# Side-chain swaps in a minibinder against the putative N-acetyltransferase YjaB

Target, YjaB from Pseudomonadota: MIREYKTEDTDALIAIWDNAEPLAHPFLSDDVRNQVRRDTANIYLPNAETWVLENEGAPVGFIAMIGTEIGGLFLAPSEQGKGMGRKMVDHIVAIKGPLTVEVFKDNKIGLPFYERYGFVIIGEGVFDASGDETFKMAMPAS

Starting minibinder, 64 residues: MESLADIIERRFRRIFEVIAEELRDMHAYYYGRFRRAKEEGDSEKAKEIFLEFLRALARANGFR

Co-folded model of the target and the binder:
Amino acid sequence: MIREYKTEDTDALIAIWDNAEPLAHPFLSDDVRNQVRRDTANIYLPNAETWVLENEGAPVGFIAMIGTEIGGLFLAPSEQGKGMGRKMVDHIVAIKGPLTVEVFKDNKIGLPFYERYGFVIIGEGVFDASGDETFKMAMPAS
Amino acid sequence: MESLADIIERRFRRIFEVIAEELRDMHAYYYGRFRRAKEEGDSEKAKEIFLEFLRALARANGFR
Repeated sequence: MIREYKTEDTDALIAIWDNAEPLAHPFLSDDVRNQVRRDTANIYLPNAETWVLENEGAPVGFIAMIGTEIGGLFLAPSEQGKGMGRKMVDHIVAIKGPLTVEVFKDNKIGLPFYERYGFVIIGEGVFDASGDETFKMAMPAS
Repeated sequence: MESLADIIERRFRRIFEVIAEELRDMHAYYYGRFRRAKEEGDSEKAKEIFLEFLRALARANGFR
């Protein structure tokens, strides 16, 4: 079940983020992580186009879009490895067509996921708040 | 009924209230471009500028 974000979801999505984010980004300091947490709650979730994955009536994941760029994709750790990330990306592709994403080079969960899905590296970047390096990735044009 | 450009302008103002102080020059840059597009009646451009701003914030200060 994938549906649009509602303001009432914010606390549930931040709880998902809290549990998933440290597994994907263990290299971030607590100060940077807390800054990102505040901005996710106050800026990105309210202003991105966010879709919520439900399981048994409860949010278990979300994908937040900035245009055709994936701004964030998070799953409760108990839901990882079950094809739910692909399900969320498939949903967005059906609406928007080919997507892009920027992923930390050291993200040992996200980078393999995007590569397996079919994203290819098209460039590099840096996350300014921490100095950690990123890949810019895109789906091939059909 | 509130226009798309009015909704986006309210979002720009709310982000200014919560944004880190060192990013206020970035906000002013994108907001100035947004207002010009809005004054020209180019709602599609105004929306595009807001999305550019969100992407720039995410790169500078962080959503991944």

The site spans a helical stretch of the target, including Asp39, Ile43, Tyr44 and Asn47, and strands bearing Ile66 and the acidic Glu69 and Glu102. The binder meets it with its first and third helices and its C-terminal tail. All structures and outcomes here are computed predictions, untested by experiment.

Each step makes swaps in the current lead, the best binder so far.

## 1. Positions 59 and 61

Swapping arginine 59 to isoleucine and asparagine 61 to leucine, in the third helix, worsens predicted binding. Arg59 originally forms salt bridges with target Glu69 and Glu102, while Asn61 hydrogen-bonds to target Gln35 and Asp39. Hydrocarbon side chains can do neither, a plausible explanation, although the variant cannot be placed reliably.

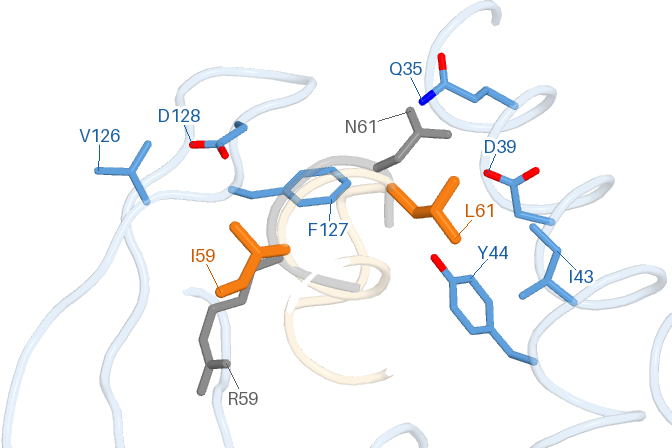
Ile59 and Leu61 overlaid on the earlier pose near target Gln35, Asp39 and Asp128, with old side chains gray, new ones orange and target residues blue. Each close-up shows one of several predicted models, with close polar atoms joined by dashes; only those that persist from model to model count as bonds in the text.

## 2. Positions 54 and 63

With leucine 54 to phenylalanine and phenylalanine 63 to valine, the design is predicted to bind far worse. Leu54 lies against target Asn47 and Ile66, and the tail's Phe63 fills a pocket that includes target Thr40, Tyr44 and Gly71. The new pose is uncertain, so crowding at one site and underfilling at the other remain conjecture.

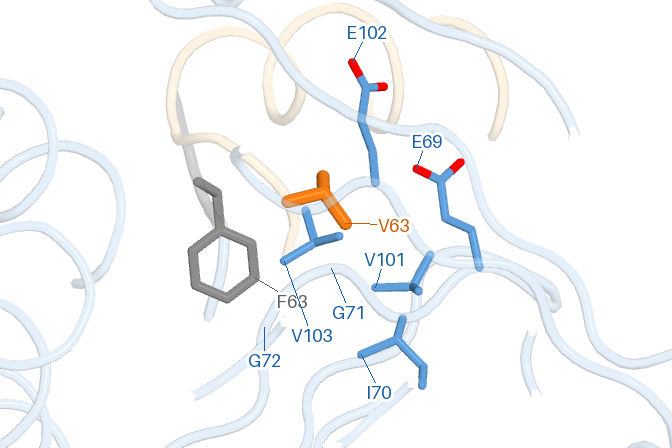
Val63 overlaid on the earlier pose near target Gly71, Gly72 and Glu102.

## 3. Positions 57 and 61

Leucine 57 to histidine with asparagine 61 to serine is predicted to bind far better, and becomes the current lead. His57 keeps the backbone hydrogen bond to target Tyr44, adds a side-chain bond to it, and rests against target Asp39 and Ile43. Ser61 still bonds to Asp39 but releases Gln35. In the tail, Phe63 gains target Val36 and Arg64 gains target Thr134. Histidine's polar ring may suit this partly polar patch, but the swaps' contributions cannot be separated.

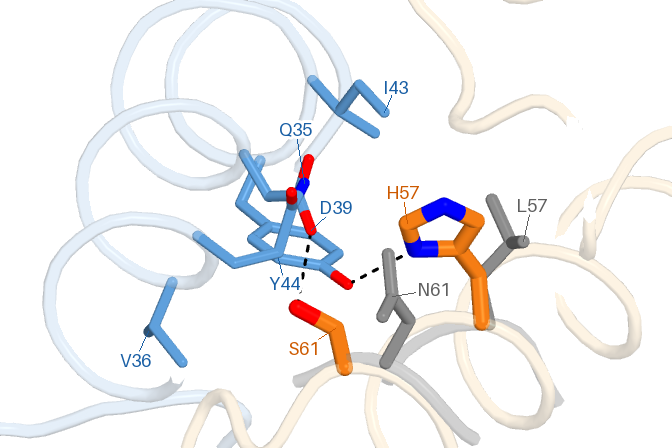
The new His57 and Ser61 beside target Asp39, Ile43 and Tyr44.

## 4. Positions 11 and 60

Predicted binding is far worse after arginine 11 to histidine and alanine 60 to isoleucine. In the first helix, His11 trades packing against target Asn47 for a hydrogen bond, while Ile60 reaches target Asp128 and Ala129. Losses elsewhere may outweigh these gains: Arg59's salt bridge to target Glu69, and the tail's contacts with Val36 and Thr134.

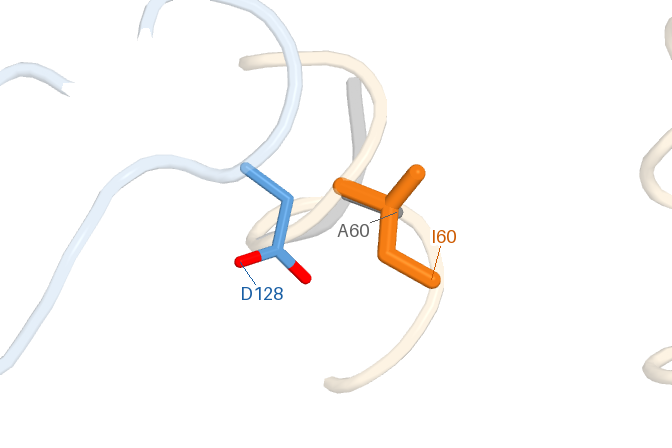
The swap to Ile60 beside target Asp128.

## 5. Positions 15 and 63

Changing isoleucine 15 to tyrosine and phenylalanine 63 to methionine gives much worse predicted binding. Ile15 normally nestles against target Ile43 and Asn47. Tyrosine may be too large there, and flexible methionine may replace the pocket's flat ring poorly, but no dependable pose emerges to confirm either.

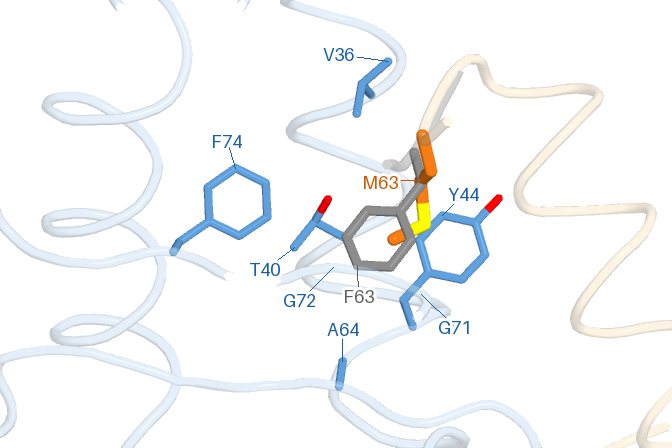
Met63 overlaid on the earlier pose among target Val36, Tyr44 and Phe74.

## 6. Positions 61 and 63

The variant with serine 61 to threonine and phenylalanine 63 to asparagine is predicted to bind far worse. Thr61 bonds to target Tyr44 instead of Asp39. Asn63 hydrogen-bonds to target Thr40 but leaves Ala64, Gly71 and Gly72, suggesting that a small amide cannot span the pocket.

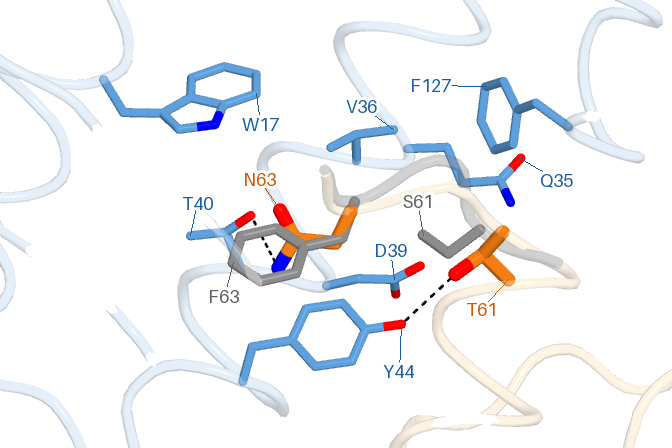
The swaps to Thr61 and Asn63 near target Asp39, Thr40 and Tyr44.

## 7. Positions 54 and 55

Leucine 54 to isoleucine and arginine 55 to lysine make predicted binding far worse. Both original residues lean on target Ile66. Isoleucine branches nearer the backbone and lysine lacks arginine's flat head, so shape may matter here, though the variant's placement is unresolved.

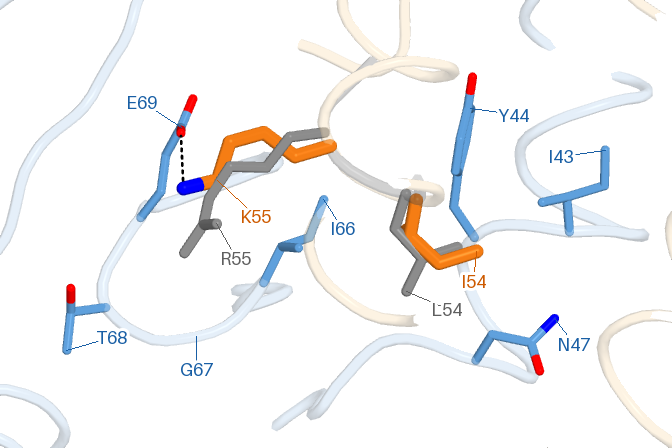
The swaps to Ile54 and Lys55 near target Asn47, Ile66 and Glu69.

## 8. Positions 55 and 64

Pairing arginine 55 to lysine with arginine 64 to histidine also gives far worse predicted binding. Lys55 stays against target Ile66. His64 still touches target Glu102 and Phe104 but loses the Glu102 salt bridge and the Thr134 contact, probably because it is shorter and mostly uncharged.

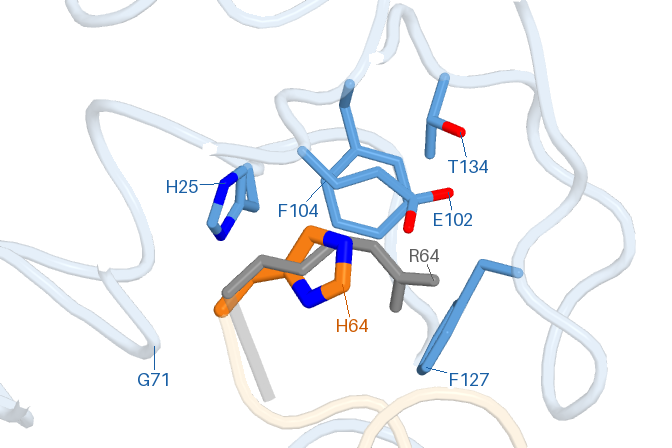
The swap to His64 near target Glu102, Phe104 and Thr134.

## 9. Positions 63 and 64

With phenylalanine 63 to valine and arginine 64 to glutamine, the design is expected to bind far worse. Val63 leaves the pocket and only grazes target Phe127, while neutral Gln64 lies against target Gly72 instead of Glu102. The tail appears to lose both its hydrophobic and its charged anchor.

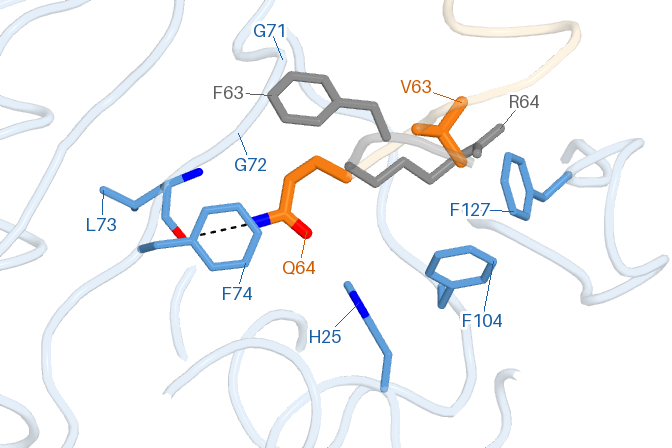
The swaps to Val63 and Gln64 near target Gly72, Phe104 and Phe127.

## 10. Positions 11 and 51

Arginine 11 to histidine plus leucine 51 to phenylalanine is predicted to bind far worse. In the current lead, Arg11 touches target Asn47 and the third helix's Leu51 touches target Ile66. Without a trustworthy pose for the variant, contacts cannot explain the decline.

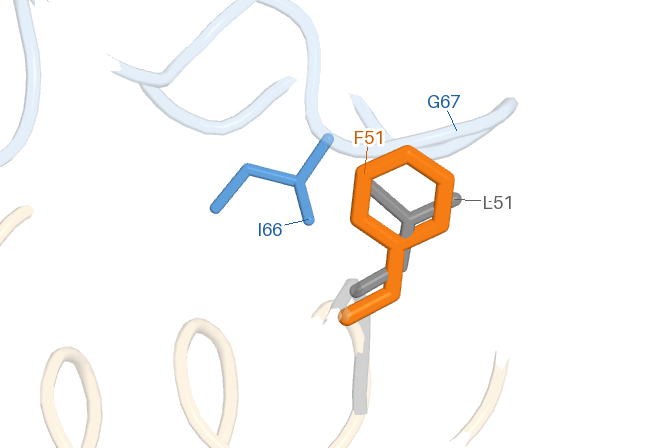
The swap to Phe51 beside target Ile66 and Gly67.

## 11. Positions 18 and 61

Swapping valine 18 to histidine and serine 61 to asparagine greatly worsens predicted binding. His18 keeps the first helix against target Asn42 and Ile43, and Asn61 recovers target Gln35. However, binder Ala58 loses its backbone bond to target Tyr44 and the tail releases Val36 and Thr134, suggesting a shifted C-terminal end.

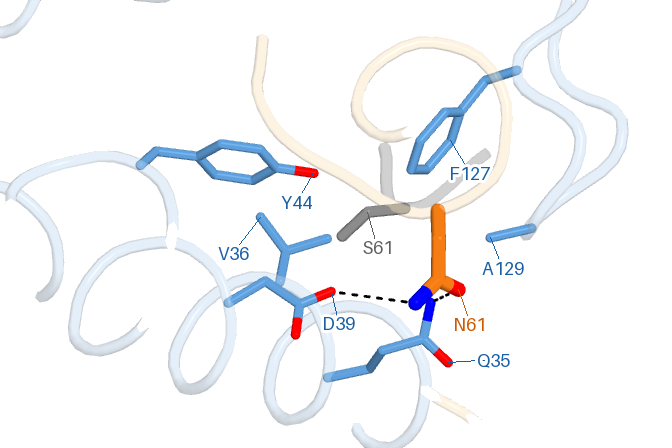
The swap to Asn61 near target Gln35, Asp39 and Tyr44.

## 12. Positions 11 and 59

After arginine 11 to leucine and arginine 59 to isoleucine, modelled binding is far worse. No reliable pose results. As in step 1, Ile59 cannot pair with target Glu69 and Glu102, which fits a need for positive charge, though Leu11 may contribute.

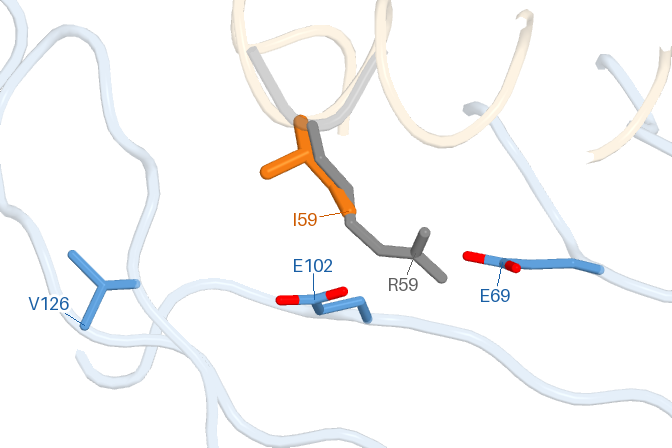
The swap to Ile59 near target Glu69 and Glu102.

## 13. Positions 22 and 43

Glutamate 22 to arginine with serine 43 to alanine is predicted to bind better, and both swaps join the current lead. Arg22, in a loop, hydrogen-bonds to target Gln35, whereas glutamate has no lasting contact. Binder position 43, in the third helix, stays off the interface, and Phe63 adds target Phe74. Arginine's reach and alanine's preference for helices could each help.

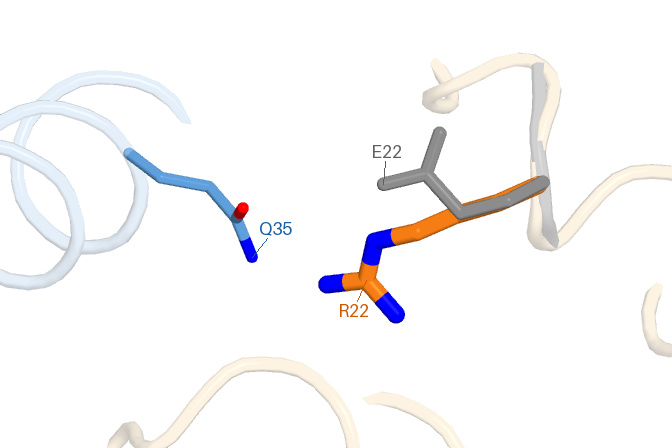
The swap to Arg22 beside target Gln35.

## 14. Positions 40 and 45

Glutamate 40 to alanine and lysine 45 to arginine leave predicted binding about the same, and are not kept. These positions, in the second and third helices, have no persistent target contact before or after. Arg22 loses target Gln35 and Leu51 loses target Ile66, suggesting that neither contact is essential.

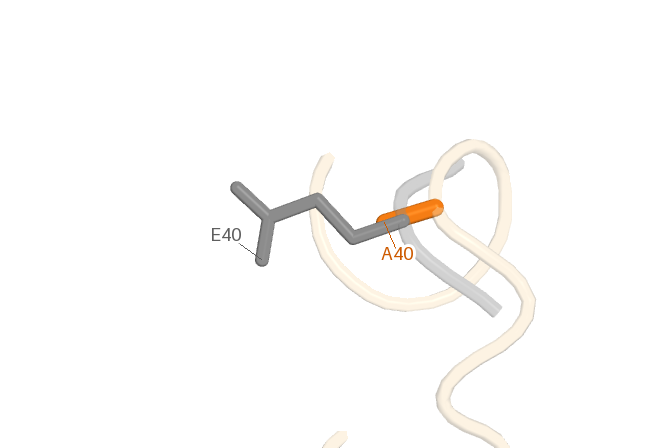
The swap to Ala40, with no target residue close enough to draw.

## 15. Positions 51 and 60

The design carrying leucine 51 to phenylalanine and alanine 60 to serine is predicted to bind far worse. Phe51 extends beyond target Ile66 to Glu49 and Gly67, while position 60 remains peripheral. Arg55 loses the salt bridge it makes with target Glu69 in the current lead, and the tail releases Val36 and Thr134, which may outweigh the added packing.

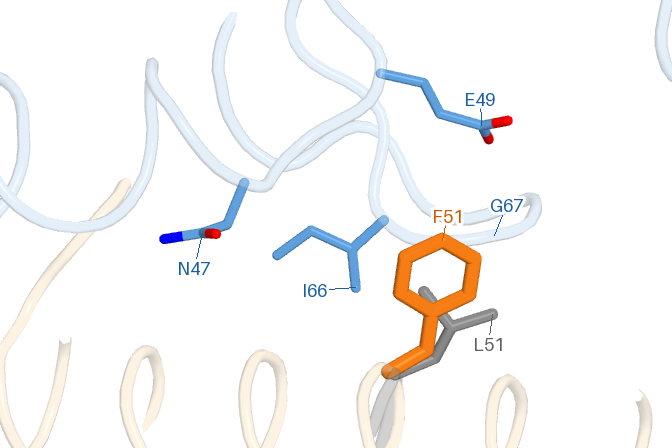
The swap to Phe51 near target Glu49, Ile66 and Gly67.

## 16. Positions 39 and 61

Changing glutamate 39 to alanine and serine 61 to glycine makes computed binding far worse. Binder position 39, in the second helix, is off the interface. Gly61 bonds to target Gln35 through its backbone but lacks the hydroxyl that holds target Asp39. Glycine may also loosen the helix end, and the tail again loses Val36 and Thr134.

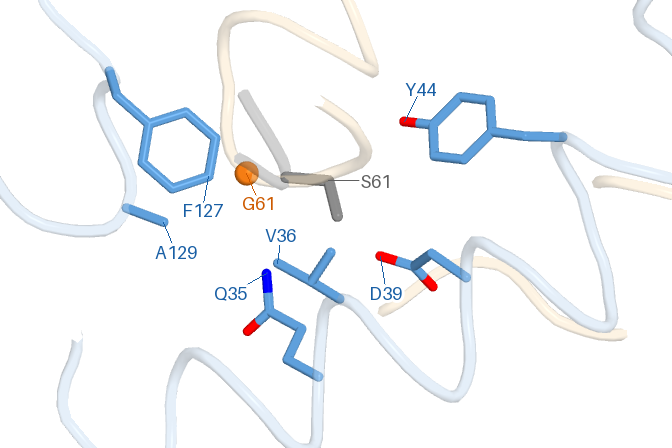
The swap to Gly61 near target Gln35, Val36 and Asp39.

## 17. Positions 58 and 61

Alanine 58 to methionine with serine 61 to threonine is predicted to bind far worse. Met58 keeps target Tyr44 and adds Ile66 and Gly71, while Thr61 preserves the bond to target Asp39. The extra bulk may displace the tail, which gives up Val36 and Thr134.

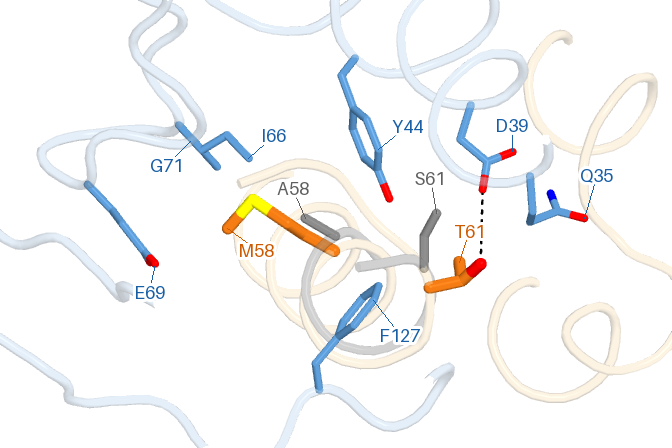
The swaps to Met58 and Thr61 near target Asp39, Tyr44 and Ile66.

## 18. Positions 61 and 63

With serine 61 to asparagine and phenylalanine 63 to tryptophan, predicted binding is much worse. Asn61 bonds to target Asp39 and Tyr44, while Trp63 bonds to target Thr40 but loses Gly72 and Phe74. Binder His57 and Ala58 lose their backbone bonds to Tyr44, perhaps because the larger residues unseat the helix.

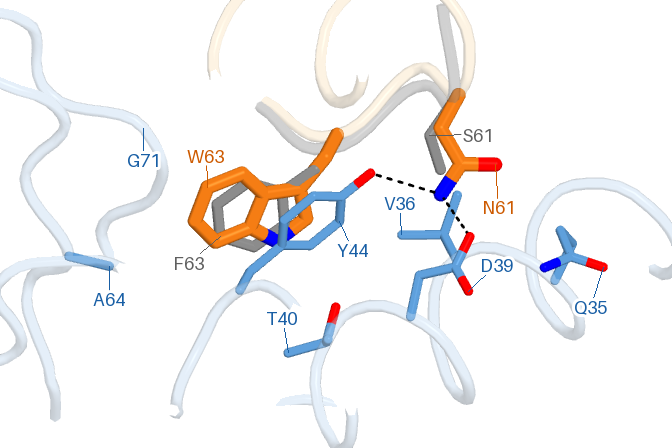
The swaps to Asn61 and Trp63 near target Asp39, Thr40 and Tyr44.

## 19. Positions 18 and 55

Valine 18 to threonine and arginine 55 to lysine yield far worse predicted binding. The more polar Thr18 leaves target Asn42 and only brushes Ile43. Lys55 still touches target Ile66 but loses the bond to its backbone and the Glu69 salt bridge, suggesting that charge alone does not replace arginine.

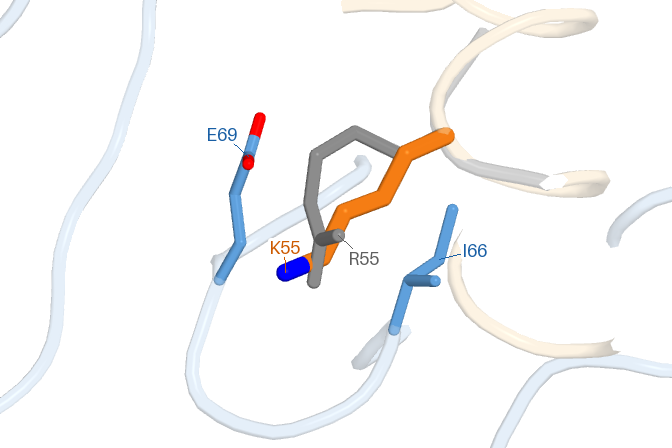
The swap to Lys55 beside target Ile66 and Glu69.

## The final design and what the target favors

The best design comes from step 13. It carries Arg22, Ala43, His57 and Ser61, has a confidently modelled interface, and is predicted to bind far better than the start.

Final sequence: MESLADIIERRFRRIFEVIAERLRDMHAYYYGRFRRAKEEGDAEKAKEIFLEFLRAHARASGFR

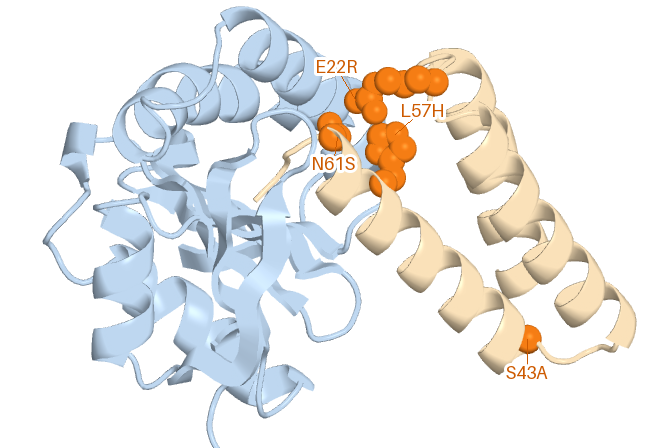
The final complex, with the target pale blue, the binder pale orange and side chains that differ from the start as orange spheres.

Because every step pairs swaps, preferences at single positions are inferences. The predictions favor Phe63 in the pocket between target Val36, Tyr44 and Gly72, and arginines at binder positions 55, 59 and 64 facing target Glu69 and Glu102. Beside target Asp39 and Tyr44, they favor a hydrogen-bonding histidine at 57, a small alanine at 58 and a compact hydroxyl at 61. The binder's aliphatic Ile15, Val18, Leu51 and Leu54 cover target Ile43, Asn47 and Ile66, with Arg11 and Arg22 alongside.

The predictions disfavor replacing Phe63, removing the interface arginines or substituting lysine at 55, and adding bulk at 51, 58, 60 or 61. New local contacts seem to offer little when the tail loses its hold on target Val36 and Thr134.